Minibinder variants against bromodomain-containing protein 8-like

The target was bromodomain-containing protein 8-like, from Eutheria.

Target sequence: MIRFSSLFLKPVSERQAPGYKDVVKRPMDLTSLKRNLSKGRIRTVAQFQRDLMLMFQNAVMYNDSDHQVYRMAVEMQREVLEQIQVLSIWLDERRVLNSLE

Starting binder sequence: SDEEILREFDRLLREFQRIQRRILEAIRNRGSIEVFERLGEEAERVAQEIARLMERSPSYSPKDINLFAAMSGATLMVVEYFIFILEEDERRRQ

In silico complex, binder last:
Amino acid sequence: MIRFSSLFLKPVSERQAPGYKDVVKRPMDLTSLKRNLSKGRIRTVAQFQRDLMLMFQNAVMYNDSDHQVYRMAVEMQREVLEQIQVLSIWLDERRVLNSLE
Amino acid sequence: SDEEILREFDRLLREFQRIQRRILEAIRNRGSIEVFERLGEEAERVAQEIARLMERSPSYSPKDINLFAAMSGATLMVVEYFIFILEEDERRRQ
């Protein structure tokens, strides 16, 4: 199921990111997202989008990086959200077609 | 030099973004599992090159690297989710 493990990030530790828990109230990271997907806890595109958005928001909220890196992050996020939006349309069409059979 | 590193970062980032747009088109065109596997592998390879560049440069803090990893990882998770759905469809047809 999980094919792309080389960018696998562990939950952020206090040693790696001092003050992370003070800023981020609901942590979400790639490790947790992968686990939730494999356990079947993510049953809808809306749930998947929510978890990704939480991960994005947490990463941006904690980092006060130079505007160049933050601009890069915003652009990449926009692409991901558009991909999810098109996916949602595709899955709605698939669900409707299945119900008409 | 720092300027060379920043130029290489921009070049690799544009390559990654081109892959992101190809993923979007594959979604629109109802691409196969094989198409998404290849796109995911390409994206992963380019993301690894960017991460290595960032790790070797004083221009990028650990926070910058973590932010990039989160964003690139999100792209790969979208691909993983698509493959998961497509595999479920194949399984239901058997």

All structures, and all judgments of whether binding rose, fell or held steady, came from computation rather than measurement.

1. Ala69→Tyr and Leu86→Val, both in helix 3 of the starting binder, left predicted binding about the same. Ala69 had rested against target Leu9, whereas the larger tyrosine met target Leu7 and Phe8. The shorter valine kept only a faint contact with target Trp90. A gain at one site may have offset a loss at the other, or neither mattered much. The starting design remained the parent, the best design so far and the basis of the next mutant.

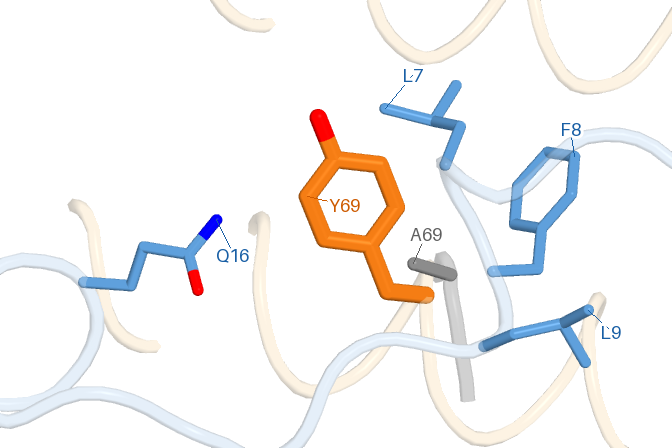
Binder Ala69→Tyr beside target Leu7, Phe8 and Leu9, with the old side chain gray, the new one orange and target residues blue. Dashes in these pictures mark polar contacts in a single prediction; the description keeps to bonds found in a majority of the models.

2. Ala69→Phe with Met77→Gln, both in helix 3, was predicted to be tolerated. Position 69 exchanged target Leu9 for Phe8. Glutamine preserved methionine's contacts with target Leu33, Lys34 and Phe48 but lost Leu37. Although polar, it is similarly flexible and unbranched, which may have let it fit the same space. The parent was kept.

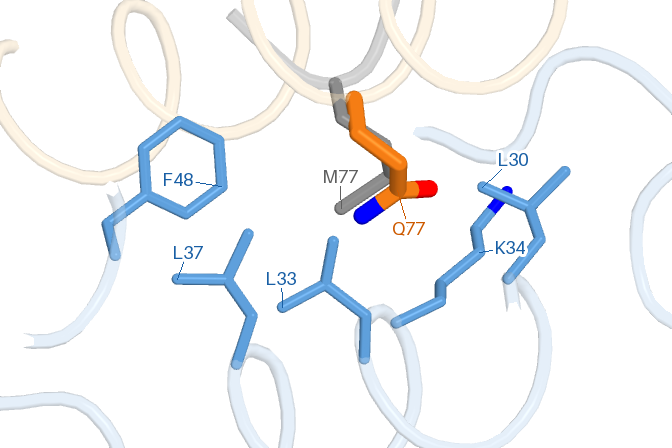
Binder Met77→Gln among target Leu30, Leu33, Lys34, Leu37 and Phe48.

3. With Gln20→Glu in helix 1 and Tyr81→Phe in helix 3, predicted affinity was essentially unchanged. Glutamate still lay against target Glu79 and retained a backbone-mediated hydrogen bond with target Gln83. Phenylalanine stayed among target Leu37, Val45, Phe48 and Leu87, but lacked the hydroxyl that had bonded to the target backbone at Thr44 and Val45. Those bonds appeared dispensable. Neither replacement was carried forward.

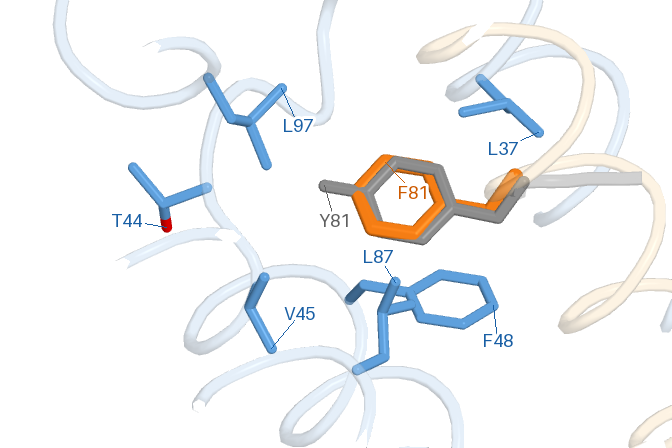
Binder Tyr81→Phe near target Leu37, Thr44, Val45, Phe48 and Leu87.

4. The helix 3 mutant Tyr81→Asp, Phe84→Leu was expected to bind about as well as the parent. Aspartate gave up tyrosine's hydrogen bonds and most of its hydrophobic contact, only grazing target Leu37 and Leu87, while leucine drew back from target Met1. New contacts arose elsewhere, including binder Leu13 with target Met76, but did not clearly explain why such losses were tolerated. The parent stayed.

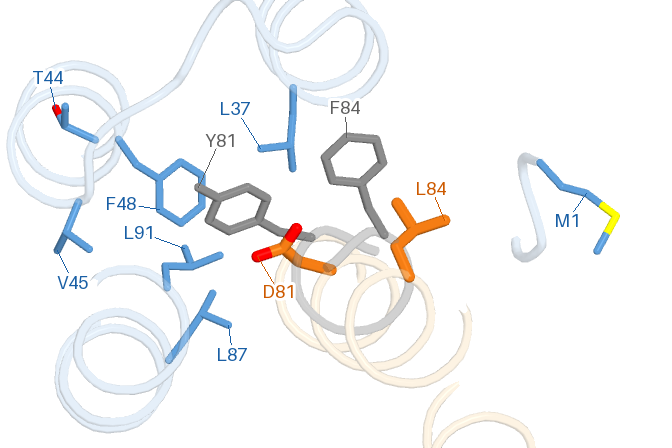
Binder Tyr81→Asp and Phe84→Leu with target Met1, Leu37, Val45, Phe48 and Leu87.

5. Ala74→Gly in helix 3 was predicted to boost binding. The alanine methyl had sat against target Phe56 and Val80; glycine made only light contact with these and with target Leu30, Leu52 and Met55. Binder Leu67 also reached target Val60, although hydrogen bonds to target Ser6 were lost. Glycine usually costs helix stability, but removing the methyl may have let this helix settle more comfortably against the hydrophobic surface. This mutant became the parent.

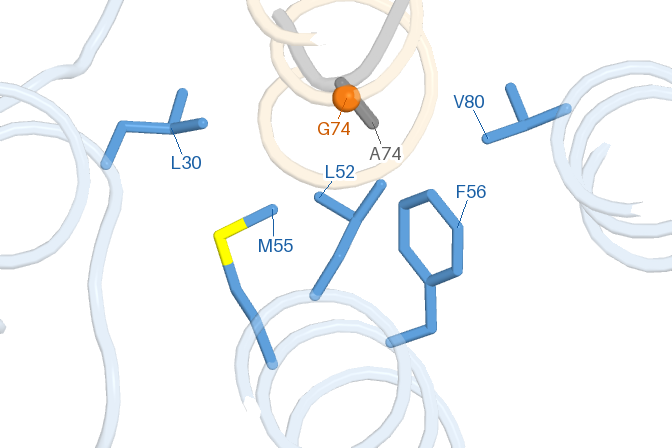
Binder Ala74→Gly facing target Leu30, Leu52, Met55, Phe56 and Val80.

6. Lys63→Arg and Tyr81→Phe, in helix 3, made no appreciable difference to predicted binding. Arginine kept the positive charge and still touched target Asn63, but lost a backbone-mediated hydrogen bond there and the contact with target Tyr62. Phenylalanine had the same hydrophobic neighbors as Tyr81, which made no hydrogen bond to the target in this parent's model. The hydroxyl again seemed optional, and the parent was retained.

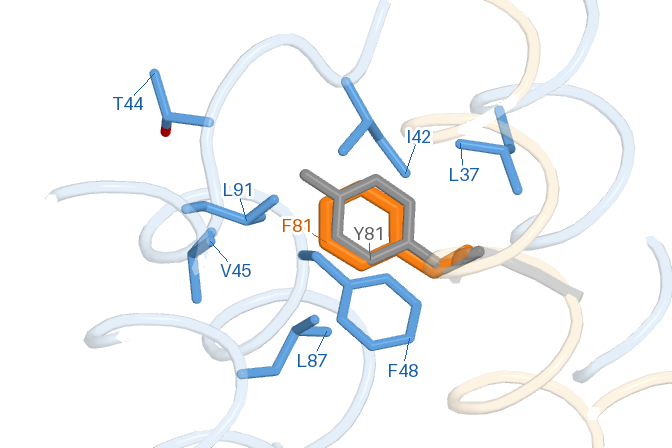
Binder Tyr81→Phe amid target Leu37, Ile42, Val45, Phe48 and Leu87.

7. Predicted affinity held steady after Glu41→Gln in helix 2. Both side chains merely brushed target Phe4, and the glutamate had no salt bridge to the target to lose. Removing its charge at this peripheral site therefore probably had little consequence. The replacement was not kept.

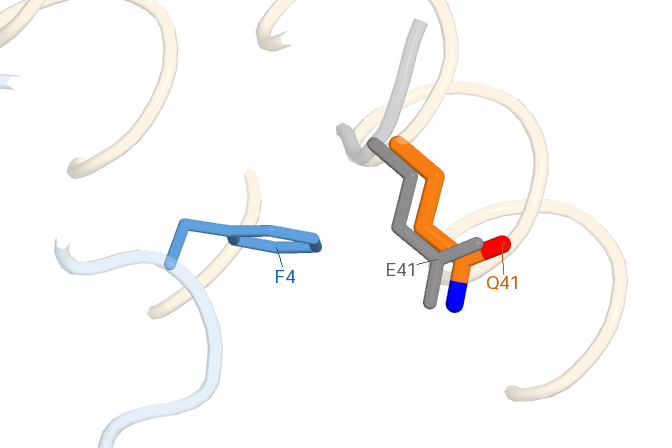
Binder Glu41→Gln next to target Phe4.

8. Phe84→Gln in helix 3 was predicted to be tolerated. Like the ring before it, glutamine touched target Leu37, and its amide added a hydrogen bond to that residue's backbone. Such a bond competes with bonds to water, which may be why it brought no net benefit. The parent did not change.

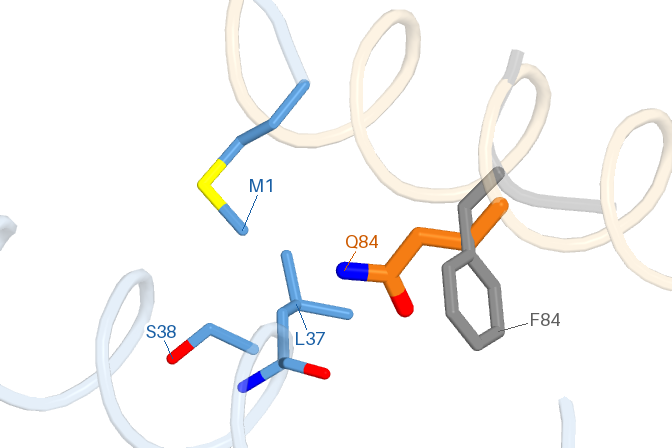
Binder Phe84→Gln near target Met1, Leu37 and Ser38.

9. With Gly74→Met and Met77→Tyr, about a turn apart in helix 3, predicted binding was weaker. Met74 pressed against target Leu52, Met55, Phe56 and Val80, which glycine had only skimmed. Tyr77 added target Leu30 and Leu52 to the existing contacts with Leu33, Lys34 and Phe48. Meanwhile, binder Leu67 lost target Val60. The added bulk may have disturbed the seating of the helix, though neither replacement could be blamed separately. Both were dropped.

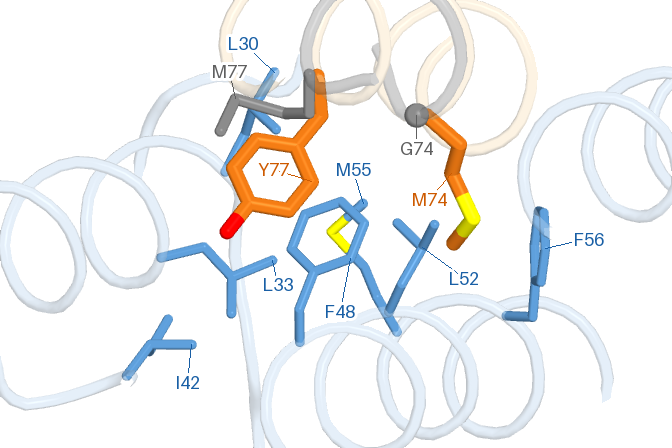
Binder Gly74→Met and Met77→Tyr with target Leu30, Leu33, Phe48, Leu52, Met55 and Phe56.

10. Arg30→Met, in the loop after helix 1, left predicted affinity level with that of the parent. Methionine preserved the contact with target Trp90 but could not replace arginine's salt bridge to target Glu93. That charge pair probably contributed little, as is common when ions remain accessible to water. Arg30 was retained.

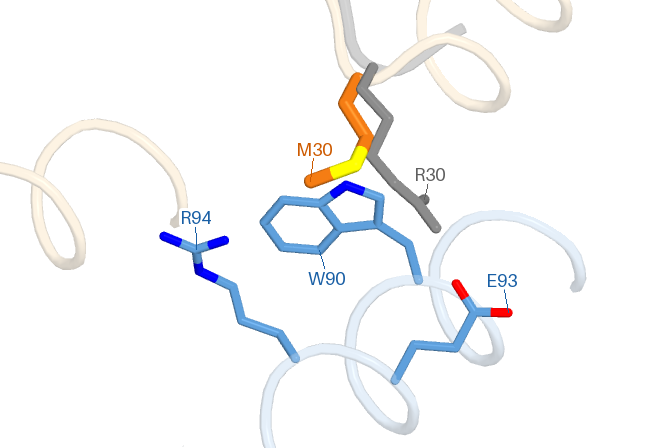
Binder Arg30→Met beside target Trp90, Glu93 and Arg94.

11. Leu13→Tyr in helix 1 was predicted to be advantageous. Leucine had lain against target Met72 and Met76. Tyrosine maintained those contacts and added hydrogen bonds to target Glu75 and the backbone of Met72. Aromatic rings associate well with methionine, so the ring, the hydroxyl or both could have helped. This mutant, carrying Tyr13 and Gly74, became the parent.

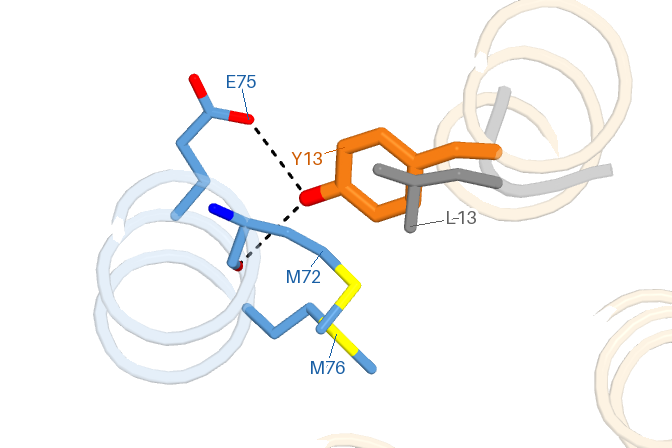
Binder Leu13→Tyr against target Met72, Glu75 and Met76.

12. The helix 3 mutant Met77→Tyr, Val78→Ile was expected to be a much weaker binder. Tyr77 traded target Leu37 for Phe48 and Leu52 and bonded to the backbone of target Leu33. Ile78 kept valine's contacts with target Phe48 and Ile84 while adding Leu52, Val80 and Gln83. Nearby, binder Tyr81 lost both its packing and its hydrogen bond with target Val45. Crowding was a plausible cause. Tyr77 was shared with mutant 9, making it a suspect, but it was never tested alone. The parent was kept.

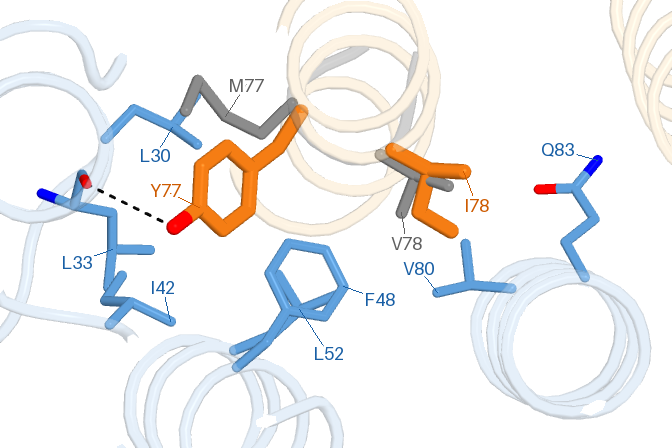
Binder Met77→Tyr and Val78→Ile among target Leu30, Leu33, Phe48, Leu52, Val80 and Gln83.

13. Ile23→His in helix 1 and Gly73→Asn in helix 3 had little effect on predicted binding. Histidine, like isoleucine, scarcely reached target Gln83. Asparagine made fuller contact than glycine with target Leu30 and also met target Phe8. There seemed to be room at position 73, though a polar amide may have gained little from these nonpolar neighbors. Neither replacement was adopted.

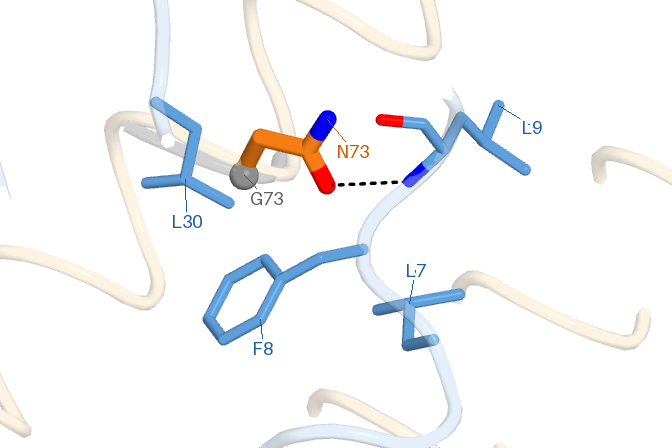
Binder Gly73→Asn near target Leu7, Phe8, Leu9 and Leu30.

14. Leu6→Asp, early in helix 1, was predicted to be neutral for binding. Leucine had made only glancing contact with target Gln68, and aspartate had no consistent partner on the target. The position apparently lay too far out for the new charge to matter. The parent stayed.

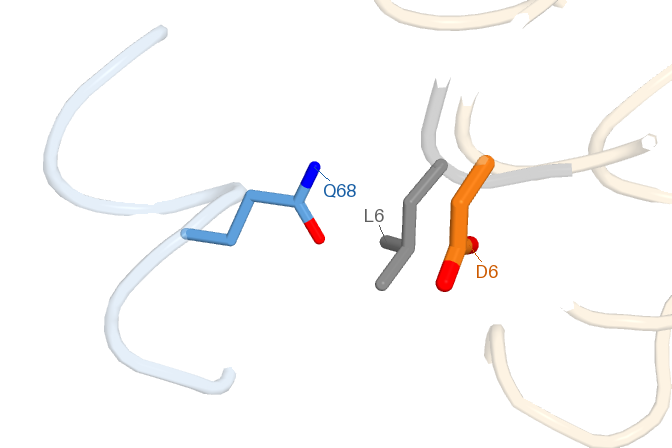
Binder Leu6→Asp with target Gln68.

15. After Tyr13→Phe in helix 1, predicted affinity was about the same. The hydrogen bonds to target Met72 and Glu75 disappeared, but the ring lay against both residues and target Met76. Read alongside mutant 11, this suggested that tyrosine's advantage over leucine came mainly from its aromatic ring. Tyr13 remained in the parent.

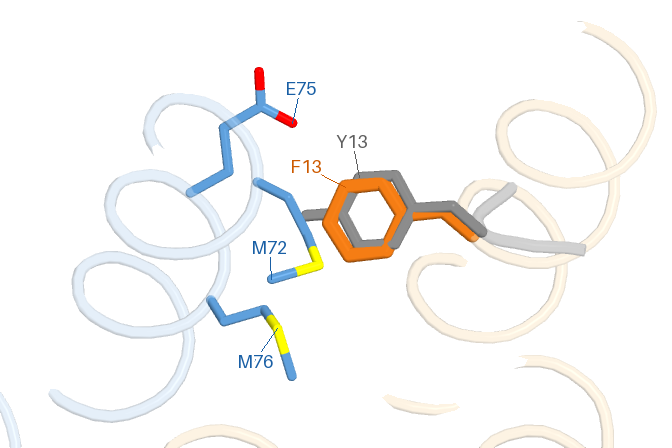
Binder Tyr13→Phe against target Met72, Glu75 and Met76.

16. With Phe9→Ile in helix 1 and Phe84→Gln in helix 3, predicted affinity increased. Position 9 gave up target Gln68 for a light touch on Met72. Position 84 moved from faint contact with target Met1 to faint contact with Ile2, Leu37 and Ser38. Elsewhere, binder Gln20 gained a hydrogen bond to target Gln83, and binder Met54 and Tyr60 met target Met72 and Gln68, respectively, while binder Tyr13 lost target Met76. The direct contacts did not explain the gain. Since Gln84 alone had been neutral in an earlier parent, Ile9 or the combination may have adjusted the overall fit. Both replacements were carried forward.

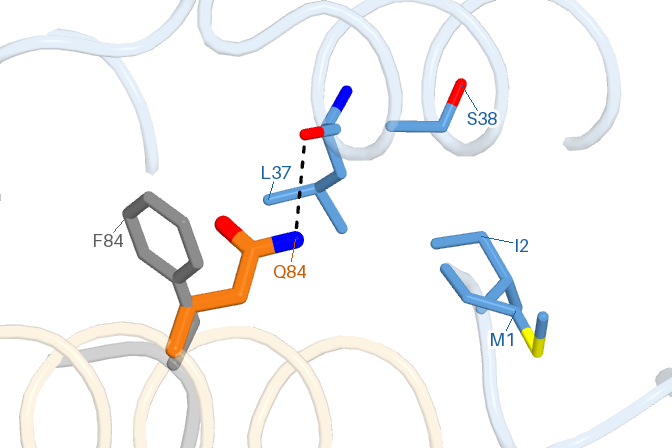
Binder Phe84→Gln near target Met1, Ile2, Leu37 and Ser38.

17. Phe36→Val in helix 2 with Ile83→Tyr in helix 3 left predicted binding much as it was. Valine lost phenylalanine's marginal contact with target Phe4, and position 83 shifted from target Arg3 and Phe4 to Met1. The salt bridge between binder Glu37 and target Arg3 also disappeared. The loop at the start of the target chain may have been flexible enough to accept either arrangement. The parent was retained.

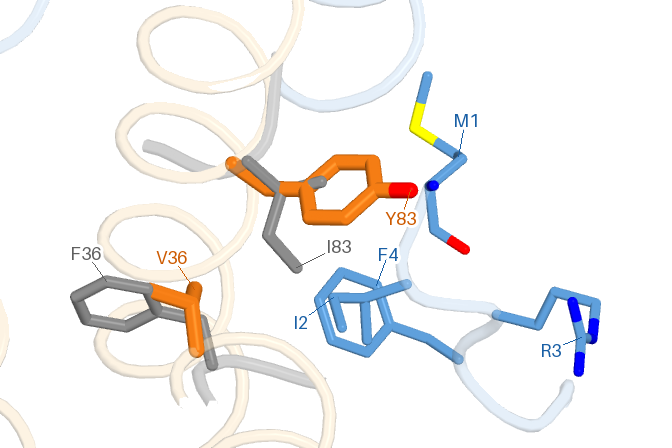
Binder Phe36→Val and Ile83→Tyr beside target Met1, Ile2, Arg3 and Phe4.

The best design overall was mutant 16, which carried Phe9→Ile, Leu13→Tyr, Ala74→Gly and Phe84→Gln. Its predicted binding was much stronger than that of the starting design, and its interface was modelled with confidence.

Final binder sequence: SDEEILREIDRLYREFQRIQRRILEAIRNRGSIEVFERLGEEAERVAQEIARLMERSPSYSPKDINLFAAMSGGTLMVVEYFIQILEEDERRRQ

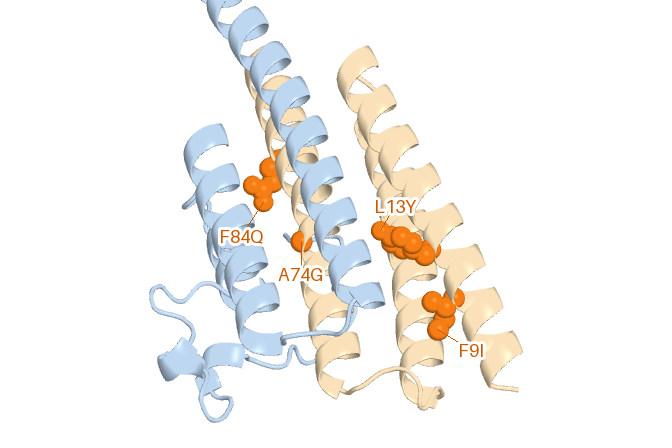
The final complex, with the target pale blue, the binder pale orange and side chains that differ from the start shown as orange spheres.

For this target, the predictions favored a closely fitting, largely hydrophobic face on helix 3. Binder Leu67, Phe68 and Met71 covered the target surface around Phe56, Val69, Met72 and Met76. Binder Met77, Val78 and Tyr81 gathered around target Phe48, and binder Phe82 and Leu86 met target Trp90. Helix 1 supplied a second strip, from Tyr13 and Phe16 near the target's Met72 and Met76 to Leu24 and Ile27 near its Val86. Complementary charges lined the edges: binder Arg21 and Arg28 paired with target Glu82, binder Glu37 and Glu87 with target Arg3, and binder Asp89 with target Arg94. Most of these positions were never varied, so their importance was inferred from the modelled structure.

The clearest predicted preferences in the binder were glycine at 74 and an aromatic ring at 13, with its hydroxyl optional. Ile9 and Gln84 were favored as a pair. Positions 6, 30, 41, 69 and even 81 accepted different chemistry without predicted gain. At the center of helix 3, the predictions favored a flexible, unbranched residue at 77, such as methionine or glutamine, beside a compact valine at 78. The pattern to avoid was added bulk there: Tyr77 with either Met74 or Ile78 touched more of the target locally, yet diminished predicted binding.